Q: The target is an HTH merR-type domain-containing protein from a Verrucomicrobiota bacterium: MSKSLSIEELAAEVQEWVQAHRVVPANGQAAEAISERNIRYYRTLGLVDPPLSGGQRGFGEKHKLQLIGIRLLQAHGLPLRRIRELLFGLDERKLRELLHRGAREFGGATPATAGLDFSRPEQWNVTPLVDGFLLVSRSGEPLPPATLRKINDLLKTSI

The starting minibinder is: QLVFSAYVRSPDGSDAFLLRVIFDEKTNEFKAFALAPNGLKKSIYVVVVIPYKKDGKDKQILAIYKIDKNANVTLLKKADLN

This is the structural model for those sequences.
């Protein structure tokens, strides 16, 4: 696991992983190959570690895992700020665990959603409820009071 | 099938995770997964309300999930709201 990679070799390995695990957006758009400009930008956000050396082959396995993690989460429409909140500070072991589970449960071709698209104004809303419950609902539409009462009644009988 | 992903942050801001929910409107079956790479400090309970169409009518179905400290997702209840 102590490969020493050029940026071109790193980008190729990331693309191979993405293709092998079918990590594509729900709309079928393929992810672009990682560029040096992308890597510099991700570094300013703290998402990718500095290269291990100043030479042309300064990249290793952890850099690869970080870039794959970014691509996996981008495929779900998350903006980089949210991706940073999920990935920041992970060591190589945690990155491997993330990608193994993420590829199985969050990878592959995604069926069309019922109007859900993070690149569009419509998105899901998360609203705190009493007793530490969180409500996930379609954004922009508060639930009617009768519906909220029914939900609260269901919570009392379930938990 | 209806598929969505929701970024969820706990009310105190200490935990965050990605929740993916798959609902099959033909079988009324749910699948859900959570991705929380640093785990969660405590279990989080989430209520998901999904609008869908059946026989030309607008319907809503509810699922109650527990996401435990290891980001395992357990369905506790489902119910039609209308």
């Amino acid at each position: 696991m102590s490969k020493s990679l050029s940026i071109e070799e790193l980008a190729a390995e990331v693309q191979e992983w993405v293709q092998a695990h079918r990590v594509v957006p729900a709309n079928g758009q393929a992810a672009e190959a990682i560029s040096e400009r992308n890597i510099r930008y991700y570094r300013t956000l703290g998402l990718v570690d500095p290269p291990l050396s100043g030479g042309q082959r300064g990249f290793g396995e952890k850099h690869k895992l970080q870039l794959i993690g970014i691509r996996l989460l981008q495929a779900h429409g998350l903006p980089l700020r949210r991706i940073r909140e999920l990935l920041f500070g992970l060591d190589e072991r945690k990155l491997r665990e993330l990608l193994h589970r993420g590829a199985r449960e969050f990878g592959g071709a995604t069926p069309a959603t019922a109007g859900l698209d993070f690149s569009r104004p419509e998105q899901w809303n998360v609203t705190p409820l009493v007793d530490g419950f969180l409500l996930v609902s379609r954004s922009g539409e508060p639930l009617p009071p009768a519906t909220l009462r029914k939900i609260n009644d269901l919570l009392k009988t379930s938990i | 099938q209806l598929v969505f992903s929701a970024y969820v942050r706990s009310p105190d801001g200490s935990d965050a995770f990605l929740l993916r929910v798959i609902f099959d409107e033909k079988t009324n079956e749910f699948k859900a997964f959570a991705l929380a790479p640093n785990g969660l400090k405590k279990s989080i309970y989430v209520v998901v309300v999904i609008p869908y169409k059946k026989d030309g009518k607008d319907k809503q179905i509810l699922a109650i999930y527990k996401i435990d400290k290891n980001a395992n997702v357990t369905l506790l209840k489902k119910a039609d709201l209308n």

A: Every structure and every verdict on binding here comes from prediction, not measurement.

Q: The first round changes binder Arg20 to Met and Ile64 to Asn. Arg20 lies against target Phe106 and hydrogen-bonds to its backbone, while Ile64 touches target Leu155. What happens?

A: Predicted binding is far weaker, so the starting design remains the reference that mutations build on. No reliable pose emerges. Losing arginine's hydrogen bond or making a hydrophobic contact polar could each be responsible.

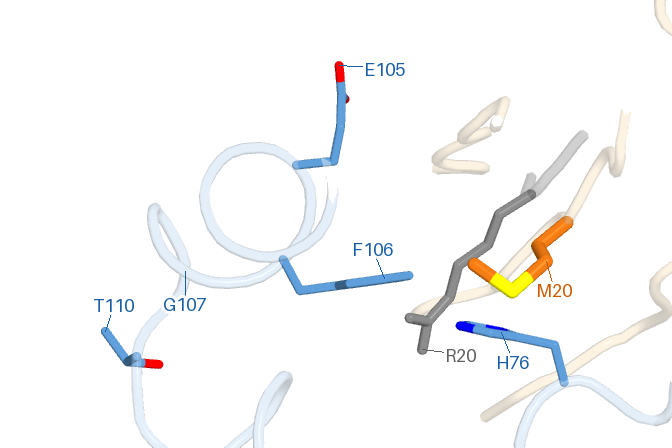
Binder Arg20 to Met, with the old side chain gray, the new one orange, and target residues including His76 and Phe106 blue. In every panel, a dashed line is a polar contact in that particular model; the text follows the consensus of the predictions, so the two can differ.

Q: What about binder Lys77 to Val? The lysine rests against target Ser158.

A: It is predicted to be harmless, but brings no gain, and the reference stays. Valine only grazes Ser158, and binder Pro51 loses target Arg138, suggesting neither contact matters much.

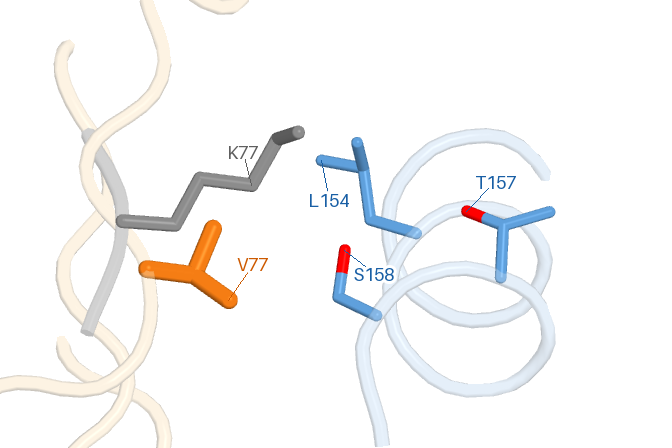
Binder Lys77 to Val, beside target Leu154, Thr157 and Ser158.

Q: Binder Ser5 hydrogen-bonds to target His76 and touches Phe118; binder Leu35 meets target Leu98 and Phe106. How do Ser5 to Thr and Leu35 to Phe fare together?

A: The pair ranks lower and is dropped. The binder's placement is uncertain. Both side chains grow, so crowding at either site is plausible.

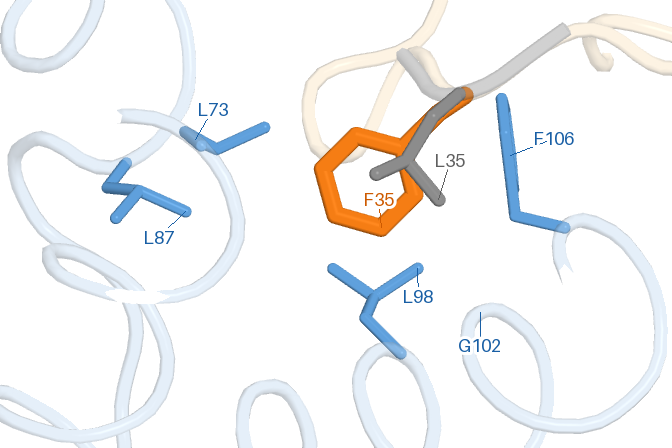
Binder Leu35 to Phe, among target residues including Leu98 and Phe106.

Q: And binder Pro37 to Val, in a loop touching target Leu86, Leu90 and Leu98?

A: That ranks far below the reference, with no dependable model of the complex. Valine is hydrophobic too, so proline's ring probably contributes by shaping the loop to fit those leucines.

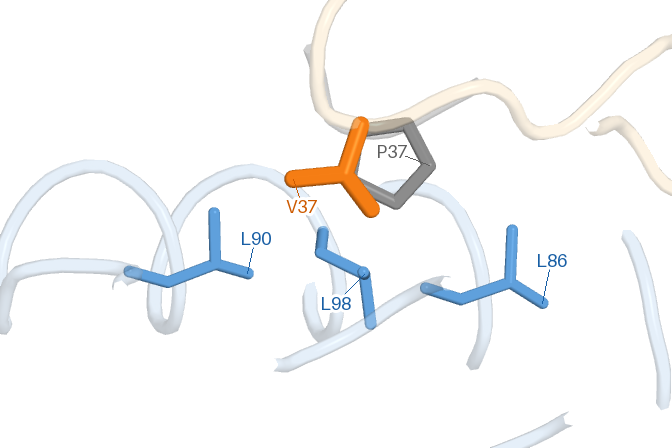
Binder Pro37 to Val, with target Leu86, Leu90 and Leu98.

Q: Binder Leu2, near the chain's start, has no lasting target contact. What does Leu2 to Gln do?

A: It is predicted to be harmful and is not kept. The pose is unresolved, and the contacts offer no explanation.

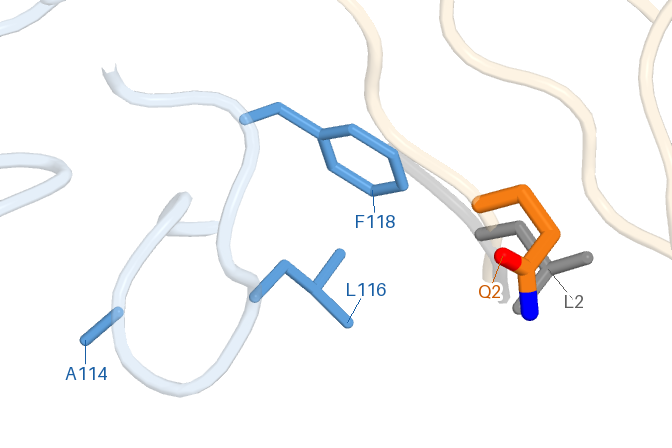
Binder Leu2 to Gln, near target Ala114, Leu116 and Phe118.

Q: How about binder Ala34 to Met? This third-strand alanine just brushes target Arg101, Glu105 and Phe106.

A: Predicted binding is weaker, and the reference holds. There is no trustworthy pose, but the longer side chain may lack room.

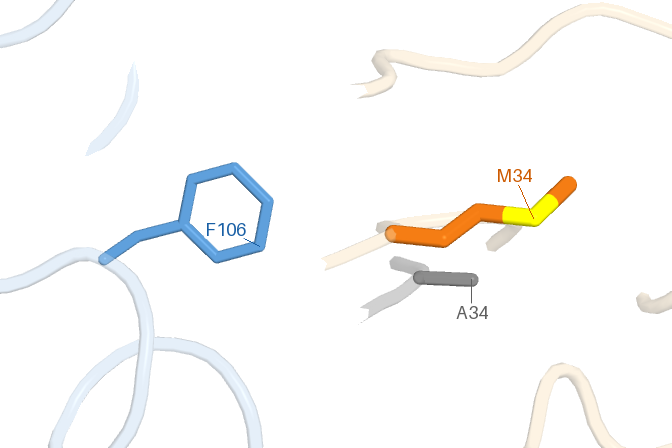
Binder Ala34 to Met, near target Phe106.

Q: Next come binder Tyr45 to Lys and Asn70 to Asp. Tyr45, on the fourth strand, leans on target Phe133 and pairs its backbone with target Leu134. Asn70's loop backbone hydrogen-bonds to target Arg101. The result?

A: The pair ranks higher and becomes the reference. Lys45 keeps both contacts, while Asp70 only skims Arg101. Binder Val49 gains target Leu143, but contacts with target Ile151, Leu155 and Ser158 lapse. Lysine's hydrocarbon stem may replace the ring, and aspartate may attract Arg101, though neither mutation can be credited alone.

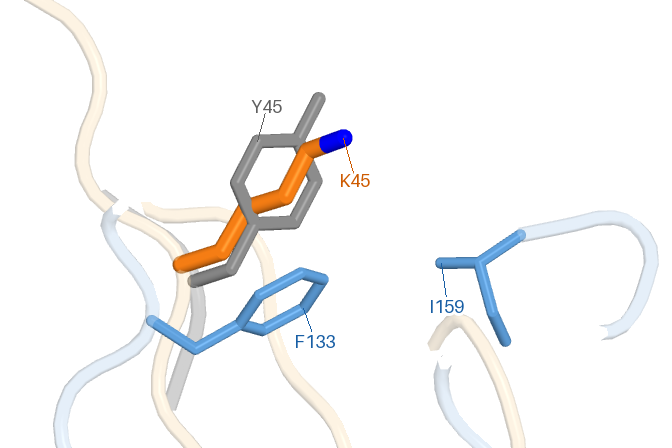
Binder Tyr45 to Lys, beside target Phe133 and Ile159.

Q: Given those contacts with target Phe133 and Leu134, what follows from binder Lys45 to Asp?

A: The design ranks far lower, so lysine stays. No clear pose forms. Unlike tyrosine and lysine, aspartate is short and negative, and it suits strands poorly, so it may cover Phe133 badly and unsettle the backbone pairing.

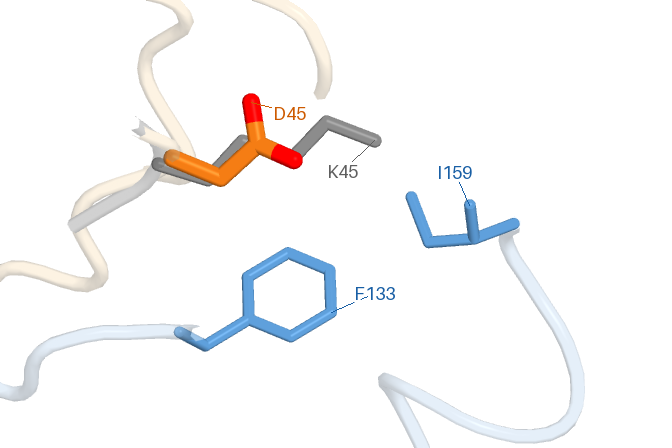
Binder Lys45 to Asp, beside target Phe133 and Ile159.

Q: Binder Phe33 lies on target Glu105 and Phe106, and binder Pro37 on target Leu90 and Leu98. What of Phe33 to Ile with Pro37 to Ser?

A: Predicted binding is much weaker, and both are discarded. The arrangement is uncertain. This echoes the earlier proline replacement, although losing the aromatic ring may also contribute.

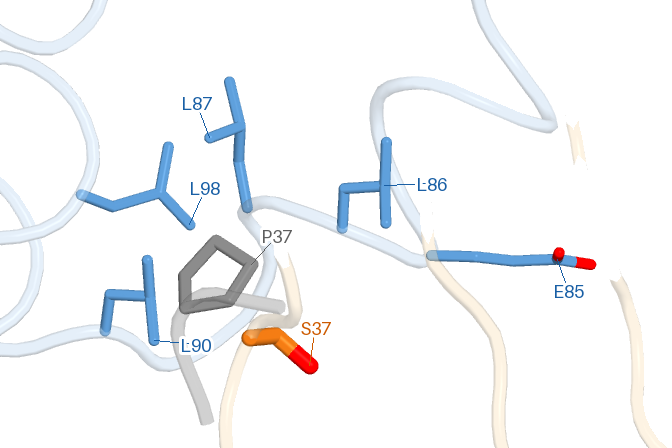
Binder Pro37 to Ser, among target residues including Leu86, Leu90 and Leu98.

Q: And binder Arg20 to Lys, where the second-strand arginine now just rests on target Phe106?

A: It ranks about level, so arginine remains. Lysine touches target His76 and Phe106 and hydrogen-bonds to the Glu105 backbone. Either long, positive side chain seems able to serve here.

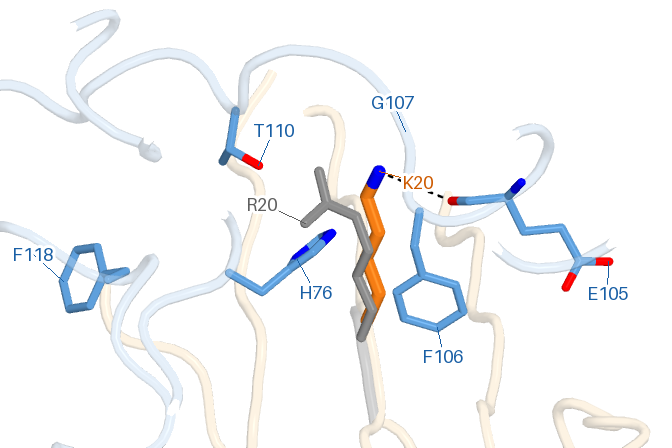
Binder Arg20 to Lys, with target residues including His76, Glu105 and Phe106.

Q: Suppose binder Ala6 to Leu accompanies Lys45 to Tyr. Ala6 lightly contacts target Trp124 and Val136, and Lys45 still meets target Phe133 and Leu134.

A: Together they are predicted to be very harmful, leaving the reference unchanged. No credible pose appears. Since the starting design accommodates Tyr45, crowding by Leu6 is the likelier cause, but it is not tested alone.

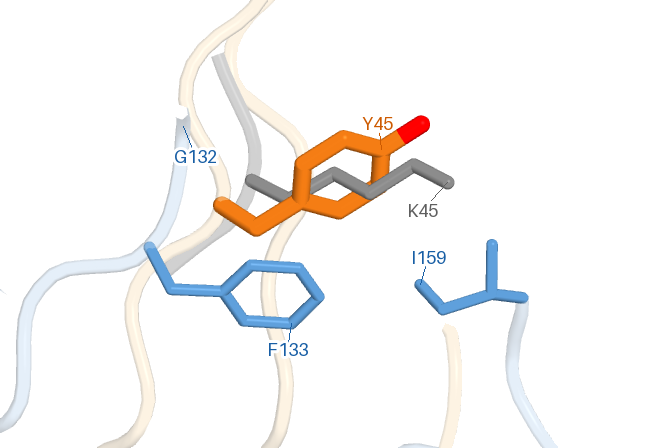
Binder Lys45 to Tyr, near target Gly132, Phe133 and Ile159.

Q: Binder loop residue Asn38 hydrogen-bonds to target Lys94 and the backbone of target Phe88. How does Asn38 to Lys do?

A: Predicted binding is stronger, making this the reference. Lysine hydrogen-bonds to the backbones of target Glu85 and Phe88 and lies along Leu90. Its reach and charge probably suit the carbonyl oxygens exposed at that helix's end. Binder Asp70 and Lys77 also gain hydrogen bonds.

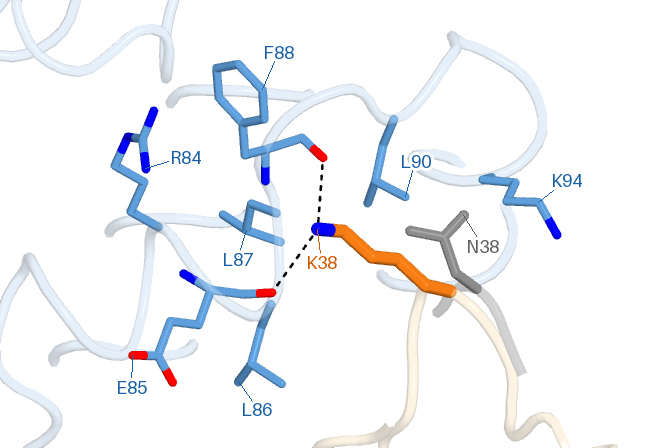
Binder Asn38 to Lys, with target residues including Glu85, Phe88, Leu90 and Lys94.

Q: What about binder Val3 to Gly? This first-strand valine hardly reaches target Phe118.

A: It is predicted to be helpful and joins the reference. Gly3's backbone hydrogen-bonds to target Thr113, perhaps because glycine's flexibility allows a closer approach. The binder's fourth strand also adds contacts with target Phe133, Val136 and Ser137.

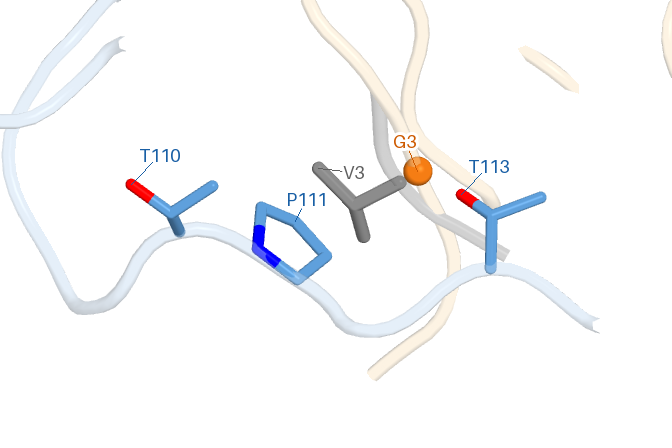
Binder Val3 to Gly, near target Thr110, Pro111 and Thr113.

Q: Binder Pro51, on the fourth strand, sits against target Trp124 and Arg138. What does Pro51 to Asp change?

A: Predicted binding is about the same, and proline is retained. Aspartate keeps Arg138 but loses Trp124; attraction between opposite charges might offset the lost packing.

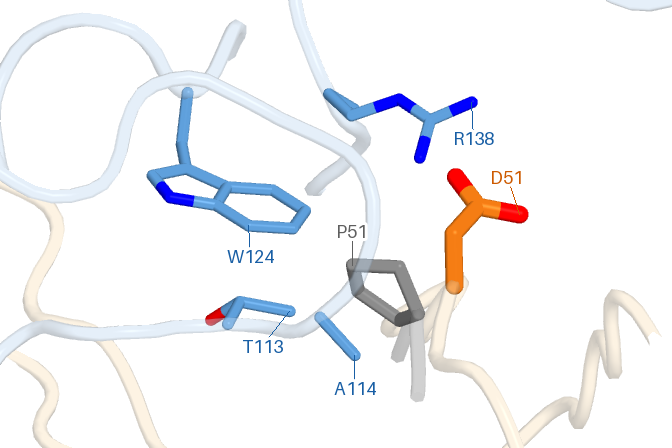
Binder Pro51 to Asp, with target residues including Trp124 and Arg138.

Q: And binder Asn28 to Gly, at a third-strand position without consistent target contact?

A: It is predicted to be harmless, though the reference does not change. Glycine makes no stable contact either, so the position probably lies outside the interface.

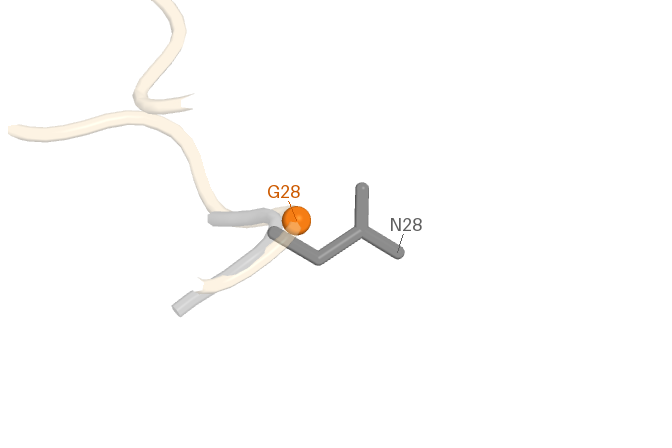
Binder Asn28 to Gly, with no target residue close enough to draw.

Q: How does binder Phe33 to Met fare, where the ring meets target Glu105 and Phe106?

A: It ranks lower, so phenylalanine stays. Methionine touches the same residues, but binder Val46 loses target Val136, and binder Leu81 loses its hydrogen bond to target Lys150. A flat, rigid ring may seat the binder better than a flexible chain.

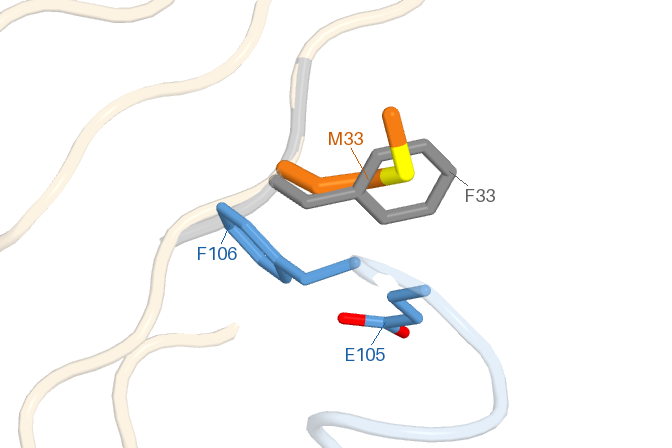
Binder Phe33 to Met, against target Glu105 and Phe106.

Q: Which design is best overall?

A: The one carrying Val3 to Gly, Asn38 to Lys, Tyr45 to Lys and Asn70 to Asp. It ranks far higher than the start, with a confidently predicted interface: QLGFSAYVRSPDGSDAFLLRVIFDEKTNEFKAFALAPKGLKKSIKVVVVIPYKKDGKDKQILAIYKIDKDANVTLLKKADLN

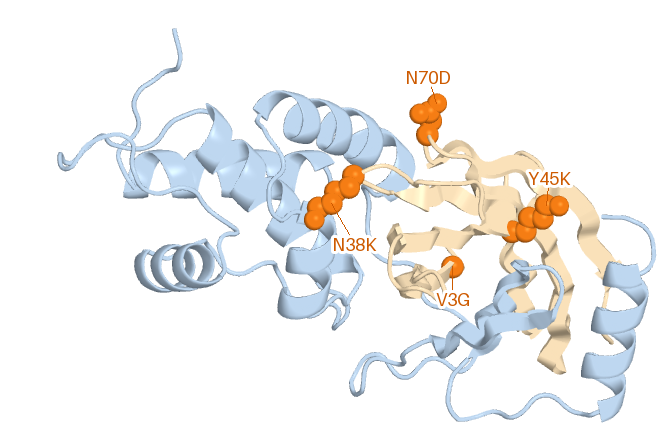
The final complex, target pale blue and binder pale orange, with side chains that differ from the start as orange spheres.

Q: What does this target want from a binder?

A: The predictions favor a strand, binder Lys45 through Val49, that pairs its backbone with target Leu134 and Val136 and supplies hydrophobic packing. Binder Phe4, Ala6 and Val8 cover target Trp124 and Val126, while binder Leu18, Phe33 and Leu35 surround target Phe106.

On the binder, they favor glycine at 3, a long positive side chain at 20, an aromatic ring at 33, proline at 37 and lysine at 38, plus Lys45 together with Asp70. Positions 28, 51 and 77 tolerate the substitutions tried. The predictions argue against aspartate at 45, glutamine at 2, methionine at 33 or 34, and replacing Pro37. Extra bulk at 5, 6 or 35 also looks risky, though that evidence comes only from paired mutations.